Engineer: The target is a carboxymuconolactone decarboxylase family protein from Campylobacterales, possibly a single domain of it: SKSLSISFFVNDFLSANCFGDYYTRNGLDLKTRELLTLVYLISLGGVDNQVKAHISGNLNMGQSREDLLNIIAALIPYIGYPRALNAIAVLDGLTLKA

The starting design is a 78-residue minibinder: MSKEELLELVRELAKAVRSGDPDAIAEAMLKLIDALYGNLDPETRKRLAKELREEIERLMRTGPAIVSAQKGEFPPSQ

Co-folded model of the target and the binder:
Amino acid sequence: SKSLSISFFVNDFLSANCFGDYYTRNGLDLKTRELLTLVYLISLGGVDNQVKAHISGNLNMGQSREDLLNIIAALIPYIGYPRALNAIAVLDGLTLKA
Amino acid sequence: MSKEELLELVRELAKAVRSGDPDAIAEAMLKLIDALYGNLDPETRKRLAKELREEIERLMRTGPAIVSAQKGEFPPSQ
């Protein structure tokens, strides 16, 4: 529940601060918002339920498993192995059969 | 935008989030937005940077302890 408020903030904030031309009147596209939200939440830490929800959201927006793995791996120097391995485990549960 | 450019920008955002500096976080988000949309005019970019920083500061003060989840605004569209 707490984790969803951060995700909702990013989604609403970016939408409410549309840029002043045609593209920005509709806000950031959902794929971009989902990616920004996922990276923010993984990096923040302690919000595992929201990380799971937004990994699922990114898959729904068309991000491949390989792309999400590359993104998570690129974060390791800054977020450390425990956060990265947790995110990878969630991704595996959503994308792999045993 | 190239996959390599995307990865560099998401790394910058992660580094900024770990620092806890609202200015750094706002700048990293703005770089991602600028790369994705391109050609933000300078006045819009300046206004967005200020607004992002202020909202990130507010979120950090209130943190995850204040929750208004389940509004239903987030269903992804296909």

What does the site look like?

Analyst: It is largely helical and hydrophobic. The binder's first helix lies against target Val39, Leu44, Ile71, Leu75 and Tyr78, its second meets target Leu28 and Leu36, and its third reaches target Phe9 and Phe13. Every structure and binding effect discussed here is a computed prediction, with no measurement behind it.

Engineer: Binder Val67, in the third helix, rests against target Lys2. Would p.Val67Tyr make the binder better?

Analyst: Probably not; predicted binding looks unchanged. The binder repositions, with Tyr67 against target Val47 and binder Met29 reaching target Phe13. Trading one contact for another may leave little net gain. The starting design remains the incumbent.

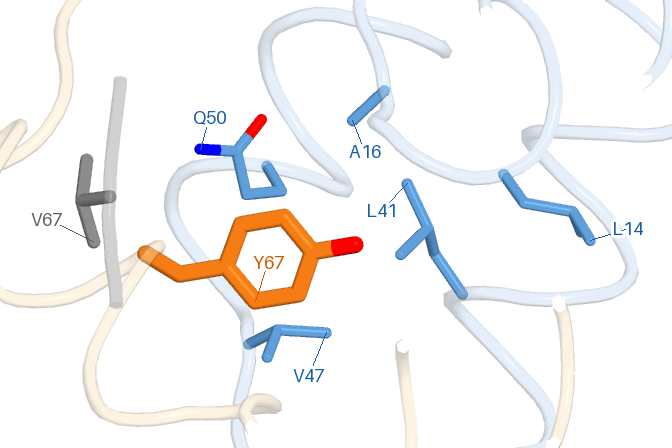
The p.Val67Tyr change near target Leu41, Val47 and Gln50, with the old side chain gray, the new one orange and target residues blue. In every panel, a dashed line is a polar contact in that particular model; the text counts only contacts that most of the models share.

Engineer: Binder Glu73 sits in a loop with no lasting target contact. Is binding enhanced by p.Glu73Asn?

Analyst: No, it is predicted to be essentially unaltered. The binder moves, but Asn73 finds no stable partner either, so the lost charge probably matters little here.

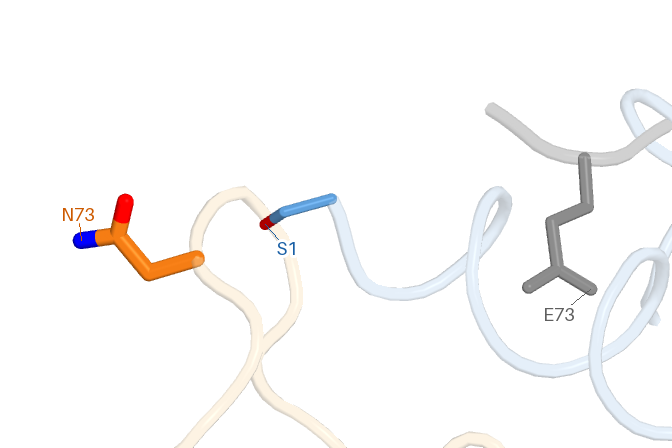
The p.Glu73Asn change, drawn with target Ser1.

Engineer: Binder Glu51, in the third helix, grazes target Phe13 and Asn17. Does p.Glu51Asp confer improved recognition of the target?

Analyst: No; modelled recognition is unaffected. Despite some repositioning, Asp51 brushes the same residues. Shortening a marginal side chain while keeping its charge seems to cost and gain little.

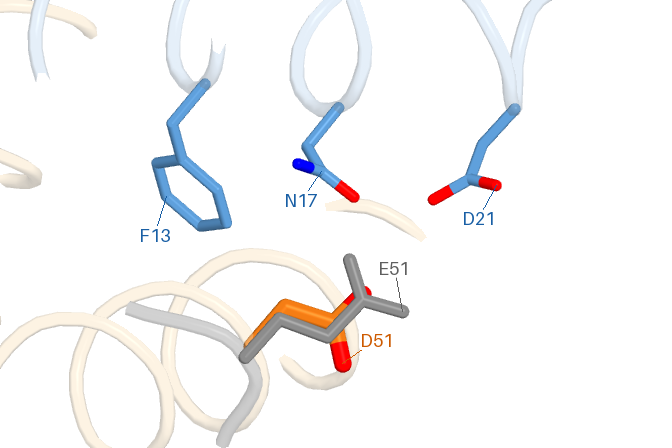
The p.Glu51Asp change with target Phe13, Asn17 and Asp21.

Engineer: Binder Arg11, in the first helix, leans on target Ala74 and Tyr78. Would p.Arg11Gln make the binder better?

Analyst: Probably, yes, according to the prediction. In an adjusted pose, Gln11 keeps both contacts and adds a hydrogen bond to the backbone of target Ala74. The shorter, neutral amide plausibly suits that backbone while still covering the tyrosine. This design becomes the incumbent.

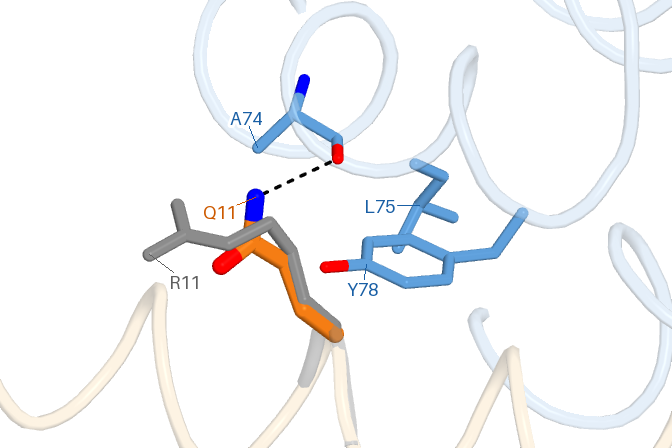
The p.Arg11Gln change with target Ala74, Leu75 and Tyr78.

Engineer: One helical turn along, binder Ala14 touches target Leu75. Is binding enhanced by p.Ala14Leu?

Analyst: No, predicted binding is greatly diminished. The binder cannot be placed reliably, so there are no new contacts to interpret. Leucine matches the hydrophobic surroundings, which suggests that the trouble is lack of room.

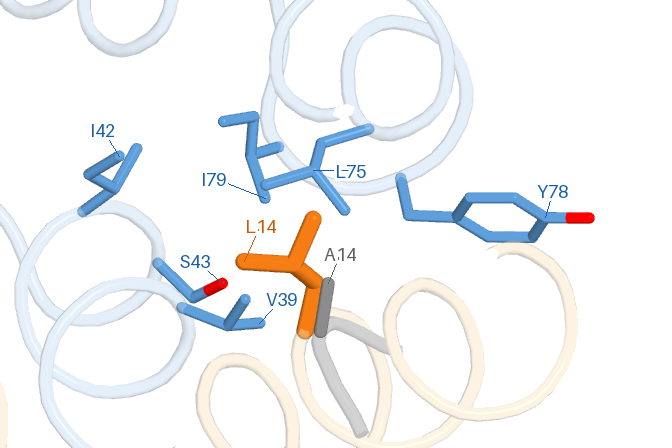
The p.Ala14Leu variant laid onto the earlier pose, with target Val39, Leu75 and Tyr78.

Engineer: Does p.Ala14Asn, at that same contact with target Leu75, improve recognition?

Analyst: No, predicted recognition worsens sharply, again without a dependable pose. Asparagine is also bigger than alanine, and it would bring a polar amide against a hydrocarbon surface.

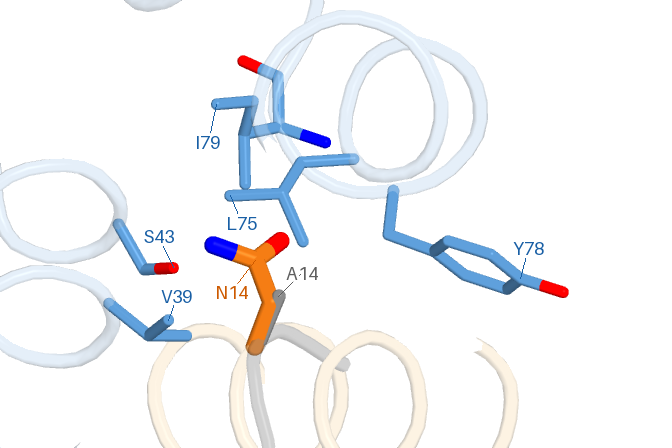
The p.Ala14Asn variant laid onto the earlier pose, with target Val39, Ser43 and Leu75.

Engineer: Would p.Ala14Pro, also facing target Leu75, make the binder better?

Analyst: Probably not; the prediction looks far worse, and the placement is uncertain. Proline lacks the backbone hydrogen a helix needs and may distort this one. Together, these replacements suggest a tight spot that wants a small, helix-friendly residue. The incumbent keeps Ala14.

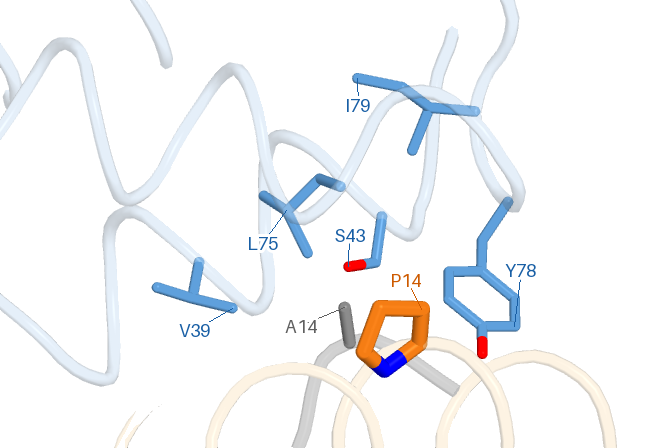
The p.Ala14Pro change with target Val39, Leu75 and Tyr78.

Engineer: Binder Val17, in the first helix, nestles against target Tyr40, Ser43 and Leu44. Is binding enhanced by p.Val17Ser?

Analyst: No, it is predicted to fall steeply, and no trustworthy complex emerges. Serine replaces a branched hydrocarbon with a small polar group, probably leaving the target's tyrosine and leucine poorly covered.

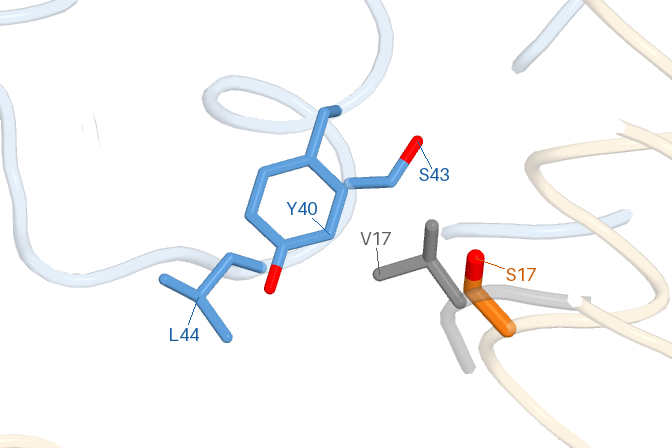
The p.Val17Ser variant laid onto the earlier pose, with target Tyr40, Ser43 and Leu44.

Engineer: Binder Gly63, in the third helix, has no consistent contact with the target. Does p.Gly63Leu confer improved recognition?

Analyst: Yes, predicted recognition improves greatly. The binder resettles, Leu63 meets target Leu44, and binder Val67 now touches target Val47. Leucine likely fills unused space beside a hydrophobic patch, and it also favors a helix more than glycine does. The new incumbent carries Gln11 and Leu63.

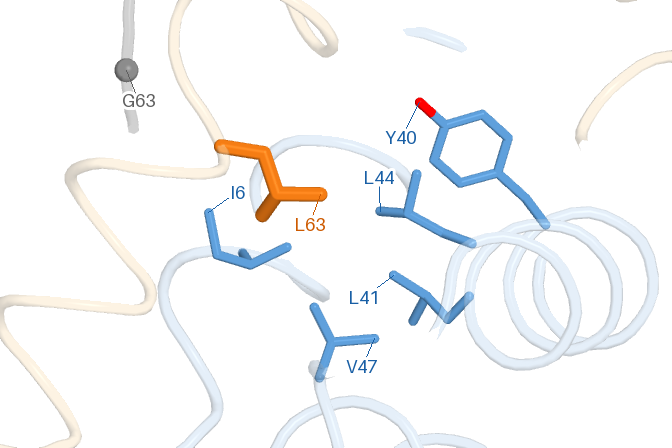
The p.Gly63Leu change with target Tyr40, Leu41, Leu44 and Val47.

Engineer: Back to binder Val17 and its contacts with target Tyr40, Ser43 and Leu44. Would p.Val17Gln make the binder better?

Analyst: Probably not; modelled binding looks far worse, with no reliable placement. Both a small and a long polar side chain fare badly here, so the position probably needs valine's nonpolar character, and perhaps its compact shape.

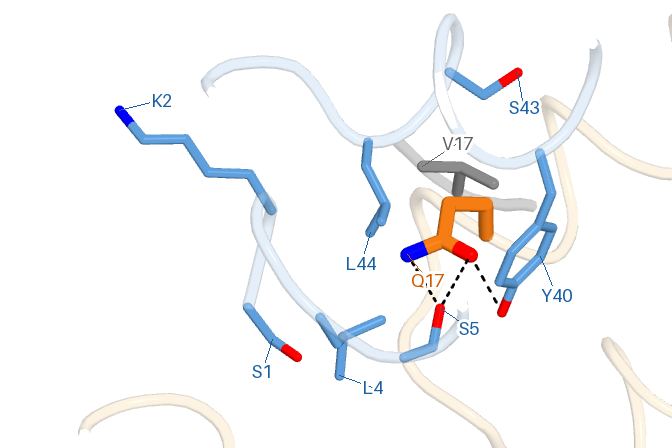
The p.Val17Gln change with target Tyr40, Ser43 and Leu44.

Engineer: Binder Lys15, in the first helix, lies along target Tyr78. Is binding enhanced by p.Lys15Leu?

Analyst: No, computed binding is essentially unaltered. Leu15 still covers that ring. As the binder shifts, its Ala14 also reaches target Tyr78, while its Arg18 leaves target Ile79. Lysine's hydrocarbon stem may already supply what leucine offers.

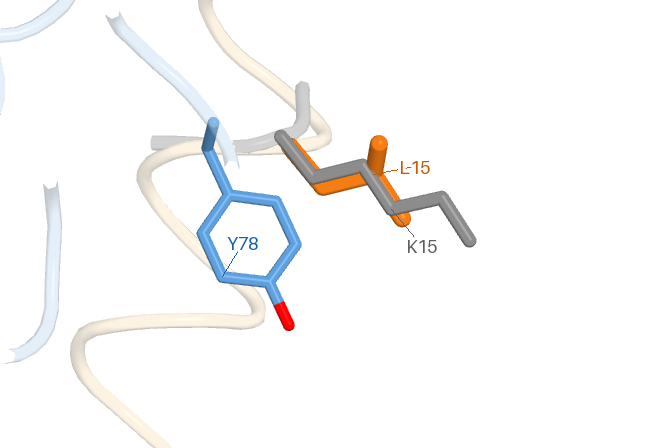
The p.Lys15Leu change beside target Tyr78.

Engineer: Binder Ile25, in the second helix, sits against target Tyr40. Does p.Ile25Phe improve recognition?

Analyst: No, recognition is predicted to worsen greatly. Phe25 still meets that tyrosine, but the binder is displaced. Its Val10 loses target Leu75, and its Met29 loses target Leu36 and Tyr40. Binder Arg18 gains packing with target Ser43, and binder Tyr37 gains packing and a backbone hydrogen bond with target Gly27. The bulky ring may pry the hydrophobic center apart, at a cost those additions cannot repay.

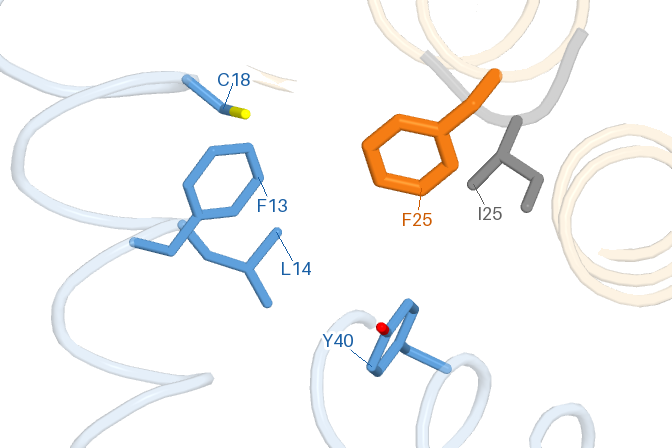
The p.Ile25Phe change with target Phe13, Leu14, Cys18 and Tyr40.

Engineer: Binder Asp41 is a loop residue without a persistent target contact. Would p.Asp41His make the binder better?

Analyst: Probably not; the prediction looks much worse. The binder moves, yet His41 has no regular partner either, so the contacts do not explain the drop. Aspartate often caps the start of a helix, and losing such a role is one possibility.

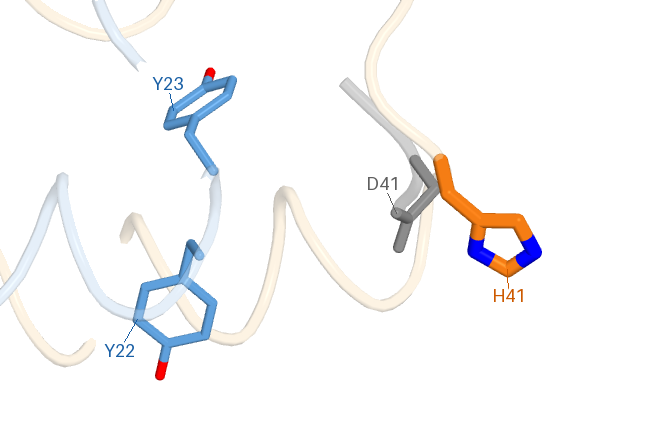
The p.Asp41His change with target Tyr22 and Tyr23.

Engineer: Binder Met60, in the third helix, only skims target Tyr40. Is binding enhanced by p.Met60Thr?

Analyst: No, predicted binding is diminished. Thr60 has no sustained target contact, and binder Val67 loses target Val47. A short, beta-branched residue is less suited to a helix and may weaken the support for this stretch.

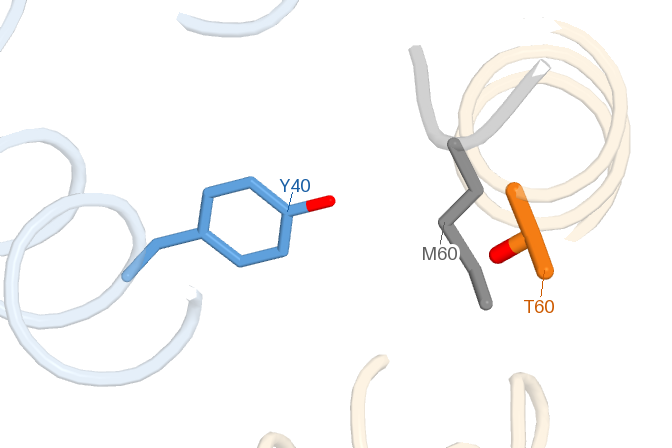
The p.Met60Thr change near target Tyr40.

Engineer: Binder Asn39, in the loop after the second helix, makes no stable contact with the target. Does p.Asn39Gly confer improved recognition?

Analyst: Yes, modelled recognition improves. Gly39 has no target partner itself, but binder Glu51 gains target Cys18, while binder Leu36 loses target Thr32. That exchange is no clear explanation. Glycine tolerates unusual backbone angles and may ease the turn between helices. Gly39 joins Gln11 and Leu63 in the incumbent.

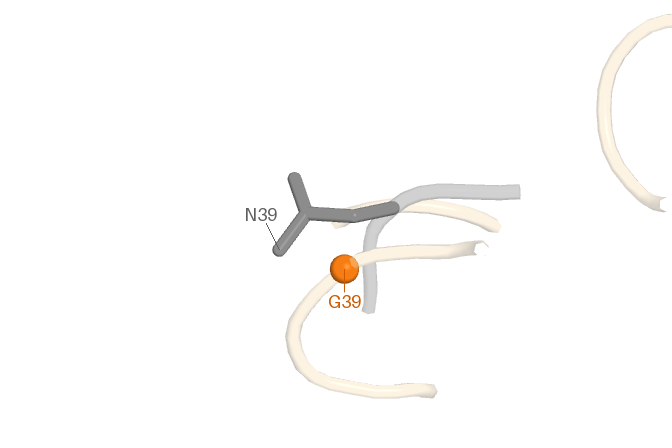
The p.Asn39Gly change, with no target residue close enough to be drawn.

Engineer: Binder Lys3, early in the first helix, forms a salt bridge with target Asp67. Would p.Lys3Arg make the binder better?

Analyst: Probably not; predicted binding looks unchanged. Arg3 keeps the positive charge but gives up the bridge and only brushes target Asn70. That pairing probably contributes little, as is common for salt bridges at an interface's edge.

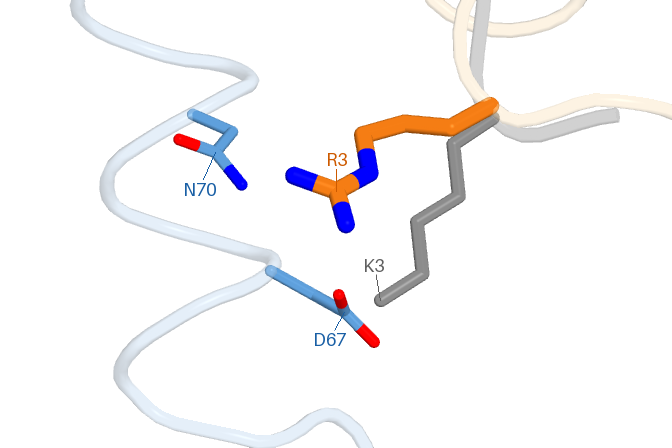
The p.Lys3Arg change with target Asp67 and Asn70.

Engineer: In the incumbent, binder Glu55 in the third helix contacts target Leu14. Is binding enhanced by p.Glu55Ala?

Analyst: No, it is expected to stay essentially unaltered. Ala55 touches target Phe13 instead. One modest nonpolar contact seems to substitute for another, with no evident need for the acid group.

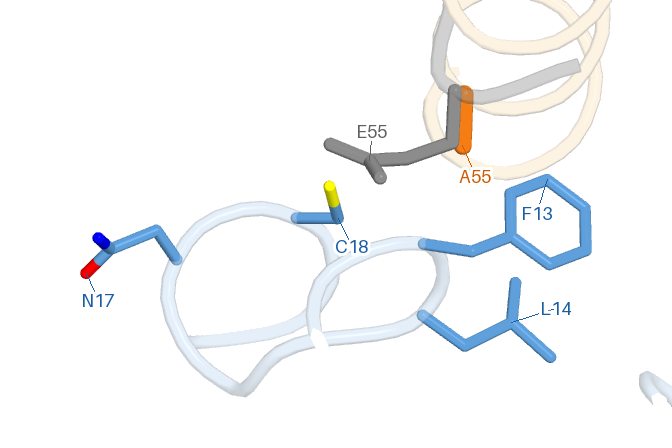
The p.Glu55Ala change with target Phe13, Leu14, Asn17 and Cys18.

Engineer: Binder Ile66, further along that helix, presses against target Ile6 and Phe9. Does p.Ile66Ser improve recognition?

Analyst: No; predicted recognition is unaffected. Ser66 holds neither contact, binder Leu59 leaves target Tyr40, and binder Gln70 loses its hydrogen bond to target Gln50. It is unclear why this costs so little, though this end of the helix may bear little of the load.

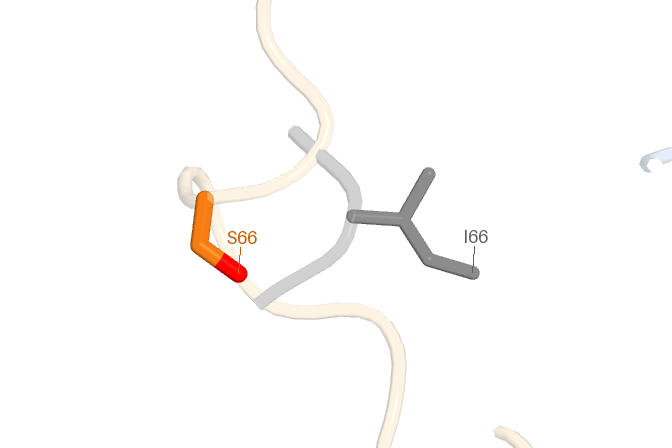
The p.Ile66Ser change, with no target residue near enough to show.

Engineer: Binder Arg18, in the first helix, hydrogen-bonds to the backbone of target Ser43 and Leu44, close to the like charge of target Arg83. Would p.Arg18Lys make the binder better?

Analyst: Probably not; the prediction looks unchanged. Lys18 loses those hydrogen bonds and remains near target Arg83. The bonds therefore seem dispensable, and since both side chains are positive, the effect of that nearby charge stays unknown.

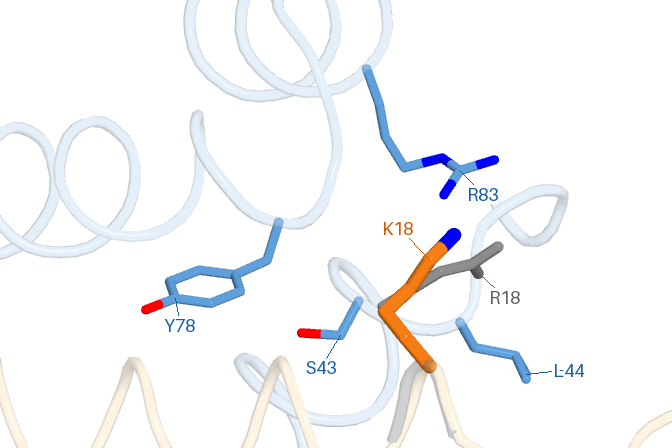
The p.Arg18Lys change with target Ser43, Leu44, Tyr78 and Arg83.

Engineer: Which design comes out best overall?

Analyst: The incumbent with p.Arg11Gln, p.Gly63Leu and p.Asn39Gly. It is predicted to bind far better than the starting design, with a confidently modelled interface. Its sequence is: MSKEELLELVQELAKAVRSGDPDAIAEAMLKLIDALYGGLDPETRKRLAKELREEIERLMRTLPAIVSAQKGEFPPSQ

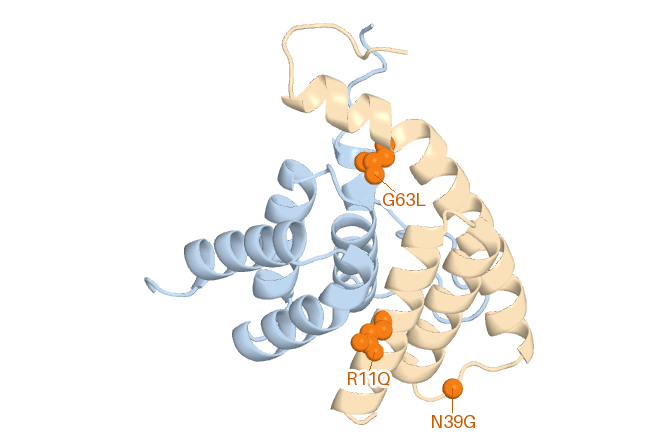
The whole final complex, with the target pale blue, the binder pale orange and the side chains that differ from the start as orange spheres.

Engineer: What does this target want from a binder?

Analyst: The predictions favor closely fitted hydrophobic packing around target Tyr40, Leu44 and Leu75. On the binder, that means a small alanine at 14, a compact nonpolar valine at 17, isoleucine over phenylalanine at 25, and leucine at 63 to reach target Leu44. Binder Val10 and Met29 belong to the same packed region, though neither is varied here. At binder position 11, glutamine is favored, bonding to the backbone of target Ala74 while covering target Tyr78.

Binder residues with little or no target contact also count: the predictions prefer glycine at 39, aspartate at 41 and methionine at 60, possibly because they shape the binder itself. Binder positions 3, 15, 18, 51, 55, 66, 67 and 73 each tolerate the one substitution examined, so a visible contact need not be an important one.

The changes to avoid, by these predictions, are extra bulk or proline at 14, polar side chains at 17, a bulky ring at 25, histidine at 41 and threonine at 60.